The target is an MGMT family protein from Ignisphaera aggregans.

Target sequence: MPITVIEIYRNNILVRKALYEDLKELIYTLVQLIPIGHVVTYSDIAKILGINPRLVGIILSKNNQPIIIPCHRVISSKGLGGYTLLGKKALNLKNELLQIESRGRIAKINLCDYLGLNKLCERHRKL

Starting minibinder: MIIFISMKFKNKKELEEFFNGEAGKKLEEILEEIEEEYEEEFAPPKILILVLEEDDEDDEYLKIRIIFVPKN

Here is the predicted structure of the unmutated complex.
């Protein structure tokens, strides 16, 4: 899926194609839209963007603003997946954050449904 | 096509001045031109507003990210 970036810098508007850094920021933005107490999968995010879930995981592992960008709310389909804090593995912290946020009742949602993007996600599934 | 908009304002006043001014009108025109050029209709945008603090200044700022996705 082509991604167009509109960058507003001072009083100038620049329209350009997305670079890797923009894809990273877009993924972080989607993660910030996940409601507290809920989780989504790496695949949910990947379907919105038409990219590989493994790339989503790599990008989330480089998050240097934990909590503000709540990447702990992204799990694999088979479990918690990974979690990195300050360059180190922190799966115990991921579980604790999820338990606190959900008050012990973690709710899995489909991000495509939640954001009203089912048609886009379906297009990317067929690719 | 996905449109990802990234903007930063010093405060709410600058945000209002941008959207009510000529730059805001130009942004709307750019979005309309993209819609026409690519024959795309976009769903209502997803908007994220962050209030952040500058480490080397005592001021807060607003970061706004807007995502437009195809309706169909």
């Amino acid at each position: 899926m082509p991604i167009t970036v509109i960058e507003i810098y001072r009083n100038n508007i620049l329209v350009r194609k997305a670079l890797y850094e923009d894809l990273k920021e877009l993924i972080y933005t989607l993660v910030q839209l996940i409601p507290i107490g809920h989780v989504v999968t790496y695949s949910d995010i990947a379907k919105i963007l038409g990219i590989n879930p493994r790339l989503v995981g790599i990008i989330l592992s480089k998050n240097n603003q934990p909590i503000i960008i709540p990447c702990h709310r992204v799990i694999s389909s088979k479990g918690l997946g990974g979690y990195t804090l300050l360059g180190k593995k922190a799966l115990n912290l991921k579980n604790e954050l999820l338990q606190i946020e959900s008050r012990g009742r973690i709710a899995k949602i489909n991000l495509c449904d939640y954001l009203g993007l089912n048609k886009l996600c379906e297009r990317h599934r067929k690719l | 096509m996905i449109i990802f908009i990234s903007m930063k304002f010093k405060n709410k006043k600058e945000l209002e001045e941008f959207f009510n001014g000529e730059a805001g009108k130009k942004l709307e025109e750019i979005l309309e031109e993209i819609e026409e050029e690519y024959e795309e209709e976009f769903a209502p945008p997803k908007i994220l507003i962050l209030v952040l603090e500058e480490d080397d200044e005592d001021d807060e700022y607003l970061k706004i990210r807007i995502i437009f996705v195809p309706k169909n």

All structures and binding outcomes described here come from computation, not from experiment.

## Trial 1: Positions 2 and 26

Binding is assessed for the Ile2→Phe, Lys26→Phe variant; it is predicted to bind less strongly than the baseline, the best design so far (here, the starting binder). In the binder's first strand, Ile2 packs against target Met1, Ile3 and Leu49, while Lys26, in the second helix, rests on target Ile13. The variant cannot be placed with confidence, so contacts cannot explain the loss.

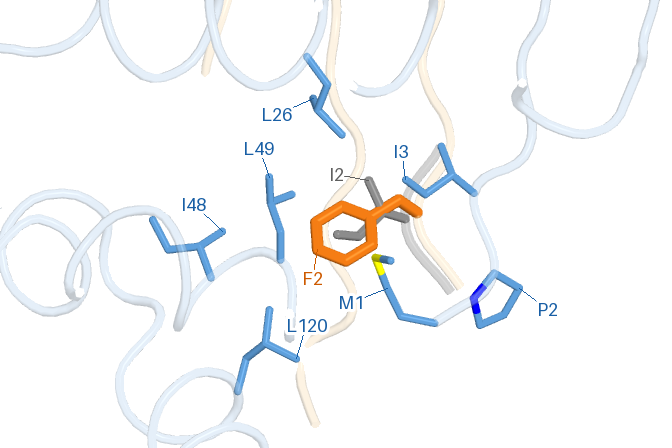
Ile2→Phe near target Met1, Ile3 and Leu49, with the old side chain gray, the new one orange and target residues blue. Each close-up shows one of several predicted models, with close polar atoms joined by dashes; the description keeps to bonds found in a majority of the models.

## Trial 2: Positions 2 and 6

The binder with Ile2→Leu and Ser6→Lys is expected to bind more avidly than the baseline. Leu2 keeps the backbone hydrogen bonds to target Pro2 and Thr4 and packs against target Ile3 and Leu26. Lys6, in the same strand, keeps serine's backbone bonds to target Ile6 and Ile8 and adds salt bridges to target Glu7, Asp22 and Glu25. These plausibly outweigh repulsion from nearby target Arg16, although neither mutation is tested alone. Both enter the baseline.

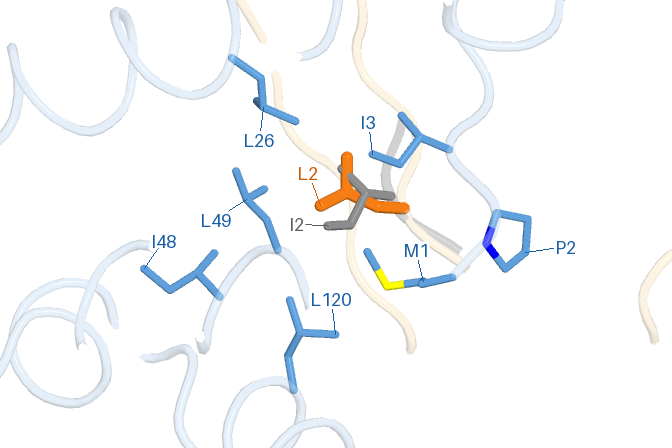
Ile2→Leu among target Met1, Ile3, Leu26 and Leu49.

## Trial 3: Positions 5 and 72

If the binder is given Ile5→Tyr and Asn72→Gln, it is predicted to bind worse. Tyr5 extends the first strand's packing from target Ile6 to Ile8. At the binder's tail, Gln72 hydrogen-bonds to target Lys119 instead of Arg123. Binder Leu2 also loses its backbone bond to target Pro2, so looser strand pairing may offset the added packing.

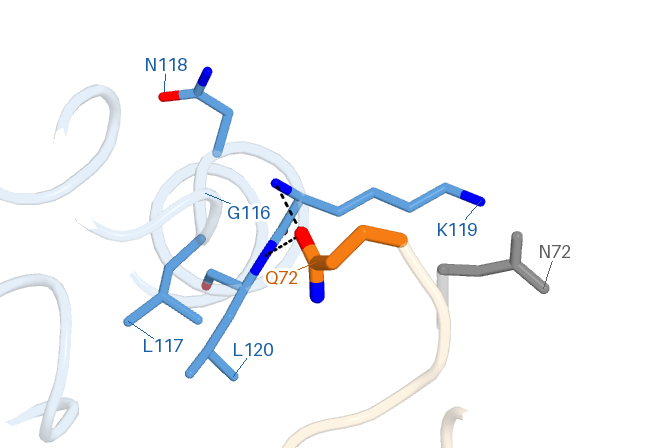
Asn72→Gln near target Lys119 and Leu120, with the old binder laid onto the new pose.

## Trial 4: Positions 5 and 6

The Ile5→Pro, Lys6→Gln variant is predicted to bind much less strongly than the baseline. No reliable pose emerges, leaving only general chemistry as a guide. Proline lacks an amide hydrogen and tends to disrupt strands, while neutral glutamine cannot replace lysine's salt bridges to the target.

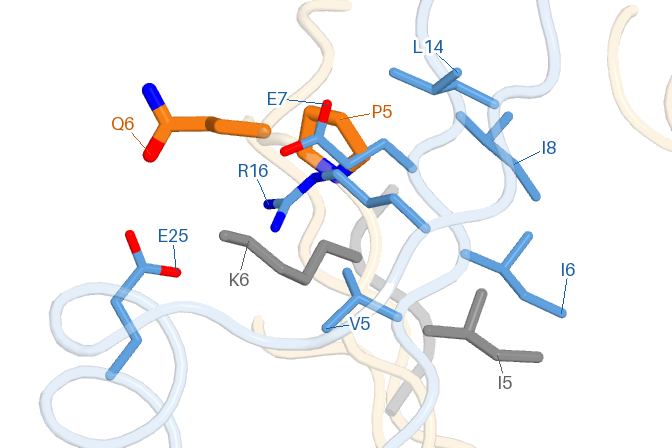
Lys6→Gln and Ile5→Pro near target Ile6, Glu7 and Glu25, with the variant laid onto the earlier pose.

## Trial 5: Positions 2 and 18

The binder with Leu2→Tyr and Phe18→Tyr is expected to bind far less avidly. Tyr2 reaches target Leu49 and His124 and hydrogen-bonds to the backbone of target Ile48, but gives up target Leu26. In the first helix, Tyr18 keeps target Ile8 and loses Ile13. The lost hydrophobic packing may matter more than the new contacts.

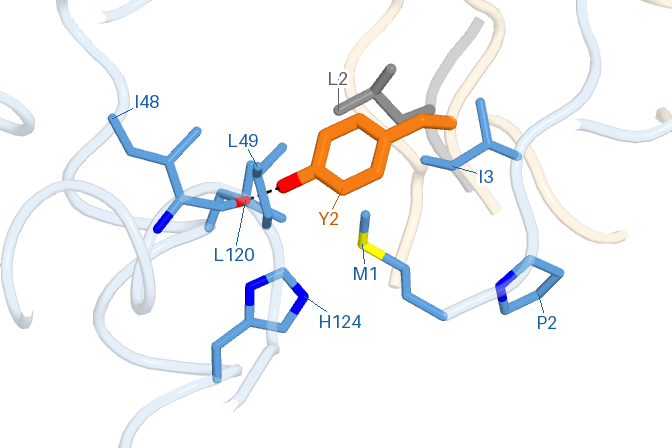
Leu2→Tyr beside target Ile48, Leu49 and His124.

## Trial 6: Positions 23 and 48

Given Ala23→Ser and Leu48→Met, the binder is predicted to bind about as well as before. In the second helix, Ser23 replaces packing against target Asn11 with hydrogen bonds to it. In the second strand, Met48 loses leucine's contact with target Thr29. The changes may cancel, or both may be minor; the baseline stands.

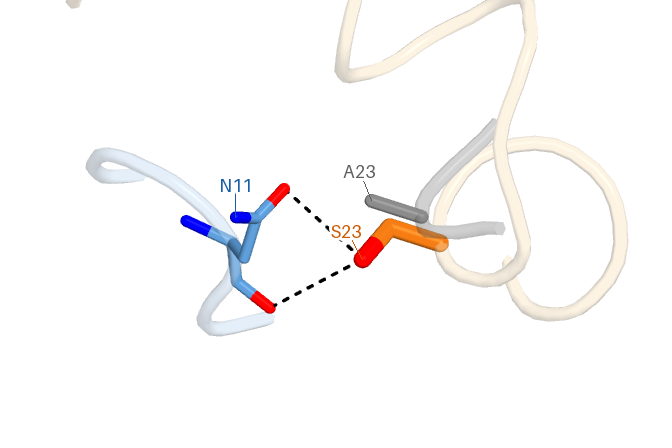
Ala23→Ser beside target Asn11.

## Trial 7: Position 42

Binding is assessed for the Phe42→Leu variant; it is predicted to bind about as strongly as the baseline. Neither side chain makes steady contact with the target from this loop, and the contacts that shift elsewhere bring no net benefit. The mutation is not kept here.

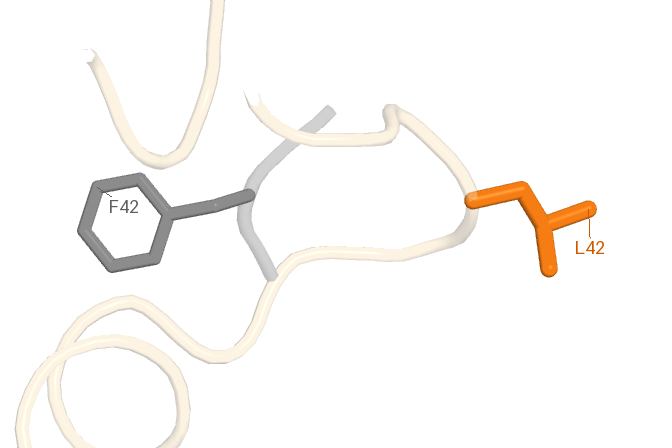
Phe42→Leu, with the old binder laid onto the new pose and no target residue close enough to draw.

## Trial 8: Position 46

The binder with Lys46→Ile is expected to bind more avidly than the baseline. From the second strand, lysine only grazes target Leu115, whereas isoleucine packs against target Leu33, Leu115 and Leu117. A nonpolar side chain probably suits this leucine patch because it covers the surface without burying a charge. Ile46 joins the baseline.

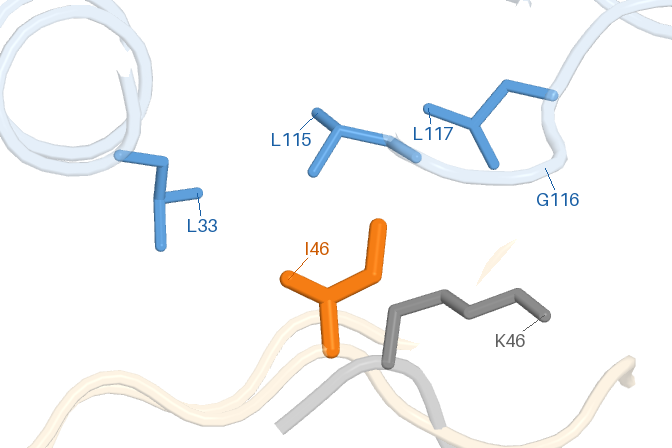
Lys46→Ile against target Leu33, Leu115 and Leu117.

## Trial 9: Position 7

If the binder is given Met7→Ala, its predicted binding is essentially unchanged. Alanine still touches target Ile8, and binder Ile5 and Phe9 now reach that residue too. Methionine's length therefore seems dispensable, but the baseline keeps it.

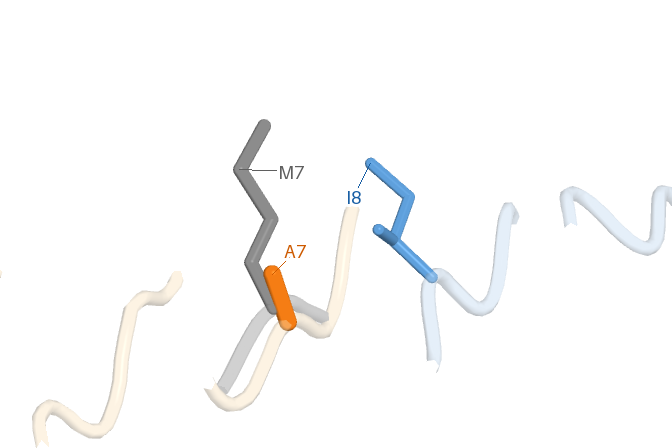
Met7→Ala beside target Ile8.

## Trial 10: Position 46

The Ile46→Leu variant is predicted to bind about as strongly as the baseline. Leucine retains target Leu33 and Leu115, though not Leu117. The patch appears to need hydrophobic bulk more than a particular branching pattern. Ile46 stays.

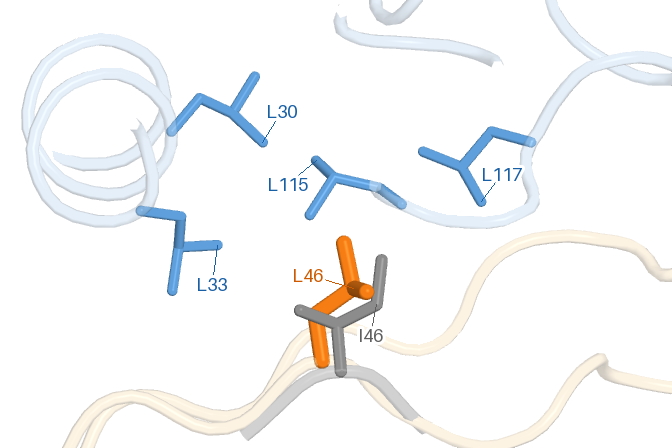
Ile46→Leu near target Leu33, Leu115 and Leu117.

## Trial 11: Position 34

The binder with Ile34→Leu is expected to bind about as avidly as the baseline. From the second helix, either side chain merely brushes target Thr4 and Ile6. Exchanging isomers at so marginal a contact changes little, and the baseline stands.

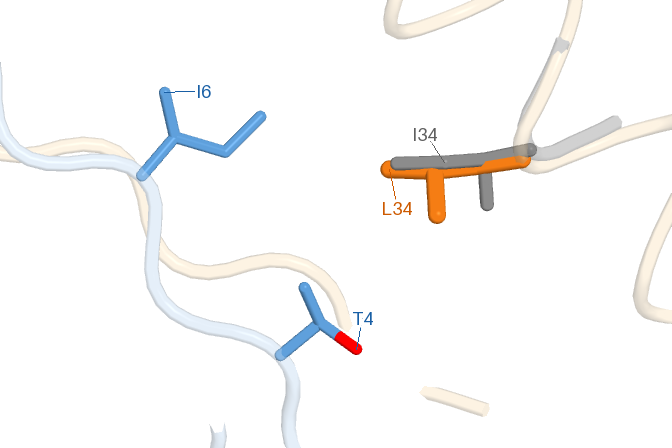
Ile34→Leu near target Thr4 and Ile6.

## Trial 12: Positions 47 and 67

Given Ile47→Met and Ile67→Ala, the binder is predicted to bind much worse. Ile47 only skims target Leu33, and Met47 gains contact with target Leu30. In the third strand, however, Ala67 loses isoleucine's contact with target Leu26, while binder Ile46 slips off target Leu33 and Leu115. Together the mutations seem to loosen the sheet's hydrophobic packing on the target.

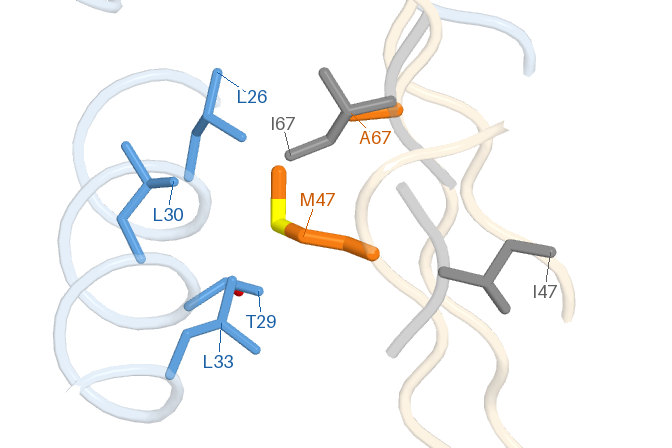
Ile47→Met and Ile67→Ala facing target Leu26, Leu30 and Leu33.

## Trial 13: Positions 6 and 65

Binding is assessed for the Lys6→Asn, Arg65→Asn variant; it is predicted to bind far less strongly. Lys6 forms salt bridges with target Asp22 and Glu25, and Arg65, in the third strand, also pairs with Glu25. Asn6 loses both the charge pairing and the backbone bonds, while Asn65 hydrogen-bonds to target Thr29. Binder Lys63 picks up target Glu25, but apparently cannot make up for the charges removed from this acidic patch.

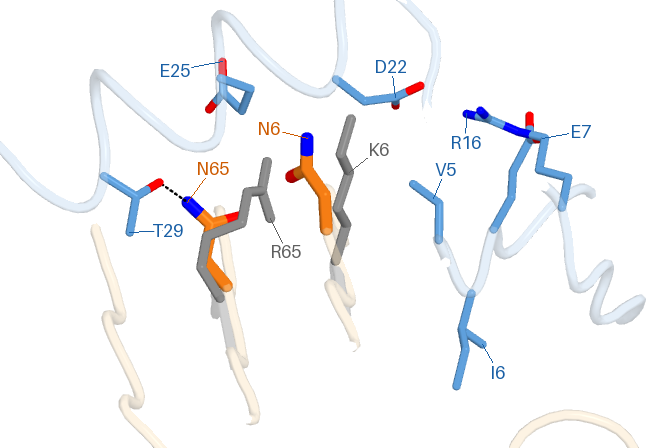
Lys6→Asn and Arg65→Asn near target Asp22, Glu25 and Thr29.

## Trial 14: Positions 2 and 4

The binder with Leu2→Phe and Phe4→Tyr is expected to bind much less avidly. Phe2 trades target Leu26 for Ile48 and Leu49. Tyr4 keeps phenylalanine's packing on target Glu25 and Leu26 and adds a hydrogen bond to Glu25. Yet binder Ile46 loses target Leu115 and Leu117, suggesting that extra bulk in the first strand disturbs the fit farther away.

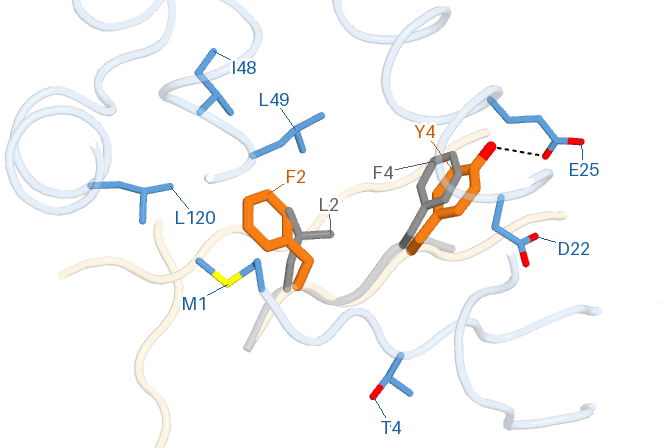
Phe4→Tyr and Leu2→Phe near target Glu25, Ile48 and Leu49.

## Trial 15: Positions 5 and 67

If the binder is given Ile5→Ala and Ile67→Arg, it is predicted to bind far worse. Ala5 scarcely reaches target Ile6, Arg67 loses the contact with target Leu26, and the whole binder shifts. A charged group is probably a poor substitute beside that leucine, although the smaller residue at position 5 may share the cost.

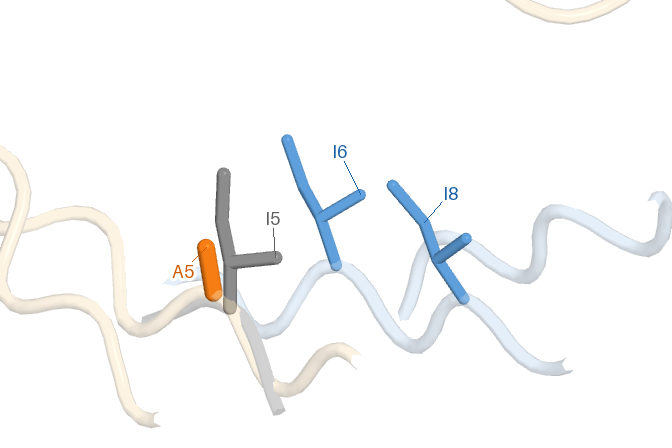
Ile5→Ala near target Ile6 and Ile8.

## Trial 16: Positions 27 and 69

The Leu27→Arg, Val69→Leu variant is predicted to bind much less strongly. From the second helix, Leu27 covers target Ile6 and Ile8; arginine makes no lasting target contact. Near the tail, Leu69 keeps valine's contacts with target Leu117 and Leu120 and adds Ile48. Lost hydrophobic cover at position 27 is the likelier cause, though it is not isolated.

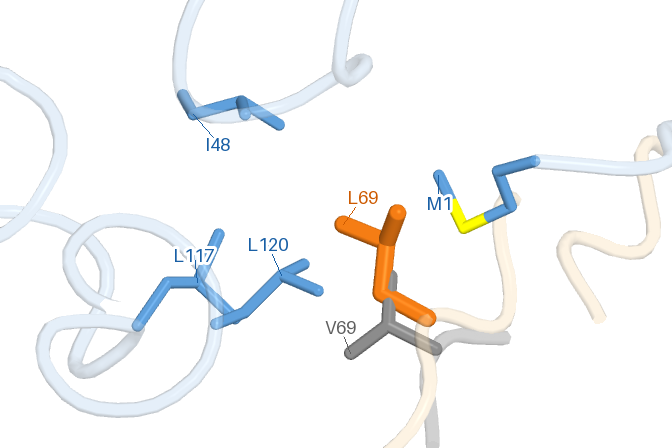
Val69→Leu near target Ile48, Leu117 and Leu120.

## Trial 17: Positions 3 and 42

The binder with Ile3→Val and Phe42→Leu is expected to bind more avidly than the baseline. Val3 touches target Ile6 as isoleucine does, and position 42 remains off the interface. The gains lie elsewhere: binder Tyr38 meets target Pro2, while binder Glu40 forms a salt bridge with target Arg123 and binder Pro70 packs against it. Phe42→Leu alone is neutral on an earlier baseline, so Val3 or the combination may let the binder settle differently. Both mutations are carried forward.

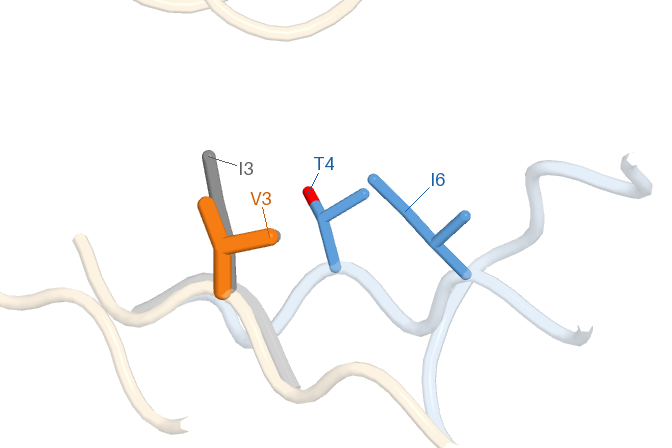
Ile3→Val near target Thr4 and Ile6.

## Trial 18: Positions 4 and 23

Given Phe4→Leu and Ala23→Val, the binder is predicted to bind much worse. Leu4 keeps the backbone bonds and target Leu26, but loses the ring's contacts with target Glu25 and Thr29. Val23 adds target Ile13, while binder Leu2 and Ile46 both lose packing. Leucine may fill this site less well than phenylalanine, though Val23 could also alter the fit.

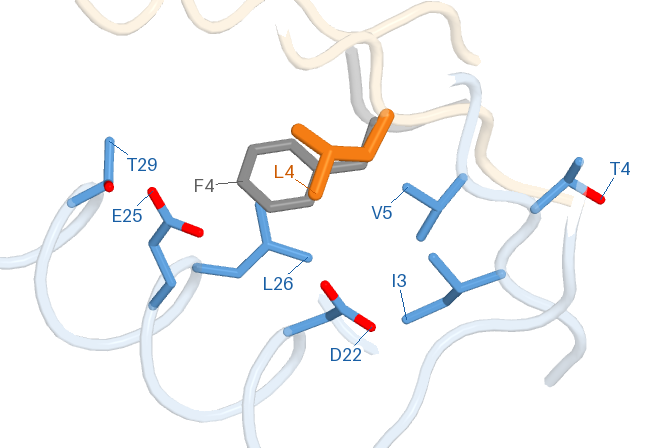
Phe4→Leu near target Val5, Glu25, Leu26 and Thr29.

## Trial 19: Positions 2 and 4

Binding is assessed for the Leu2→Tyr, Phe4→Met variant; it is predicted to bind far less strongly. Tyr2 again leaves target Leu26 and bonds to the backbone of target Ile48. Met4 gains target Asp22 but loses Thr29, and the salt bridge from binder Glu40 to target Arg123 disappears. As in trial 14, changing these neighbors together seems to unsettle distant contacts.

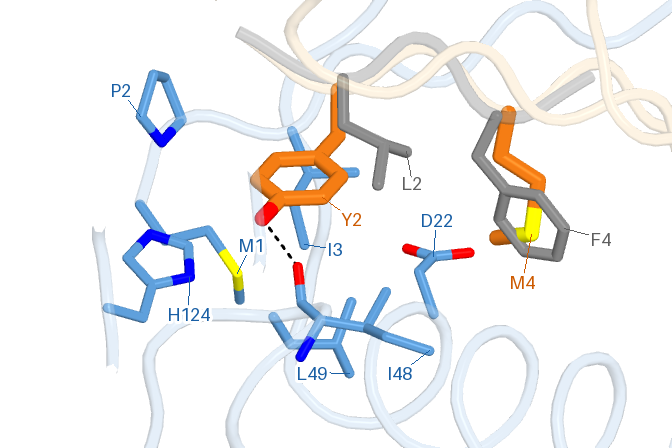
Leu2→Tyr and Phe4→Met near target Asp22, Ile48 and Leu49.

## The resulting design

The best design is that of trial 17, carrying Ile2→Leu, Ile3→Val, Ser6→Lys, Phe42→Leu and Lys46→Ile. It is predicted to bind far better than the starting binder, and its interface is modelled with confidence.

Final sequence: MLVFIKMKFKNKKELEEFFNGEAGKKLEEILEEIEEEYEEELAPPIILILVLEEDDEDDEYLKIRIIFVPKN

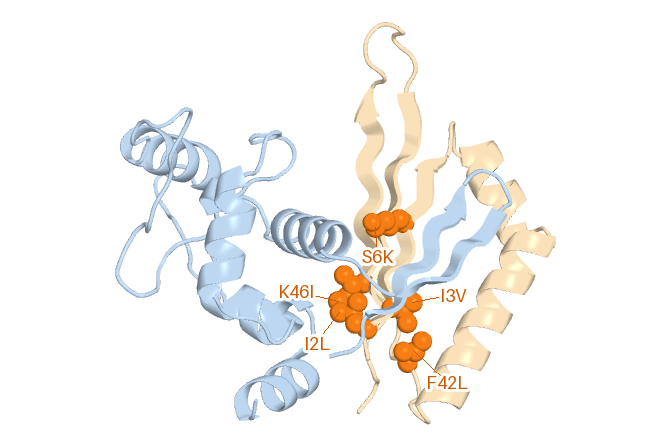
The final complex, with the target pale blue, the binder pale orange and side chains that differ from the start as orange spheres.

The predictions favor a first strand that pairs, through the backbone of binder positions 2, 4 and 6, with the target from Pro2 to Ile8. Its preferred side chains are leucine at 2, phenylalanine at 4 and lysine at 6. Lys6 and binder Arg65 supply positive charge to the acidic patch of target Asp22 and Glu25.

Around this strand, the models favor aliphatic side chains: isoleucine or leucine at binder position 46 for target Leu33, Leu115 and Leu117, isoleucine at 67 for target Leu26, and leucine at 27 for target Ile6 and Ile8. Val3 with Leu42 appears to help indirectly, while positions 7 and 34 tolerate the substitutions tried.

The predictions argue against aromatic residues at binder position 2, replacing Phe4, proline in the pairing strand, removing the positive charges at 6 and 65, shrinking Ile67, and placing charge at 27, 46 or 67. Apart from the evidence at position 46, these cautions rest on paired mutations, so the share due to each residue remains uncertain.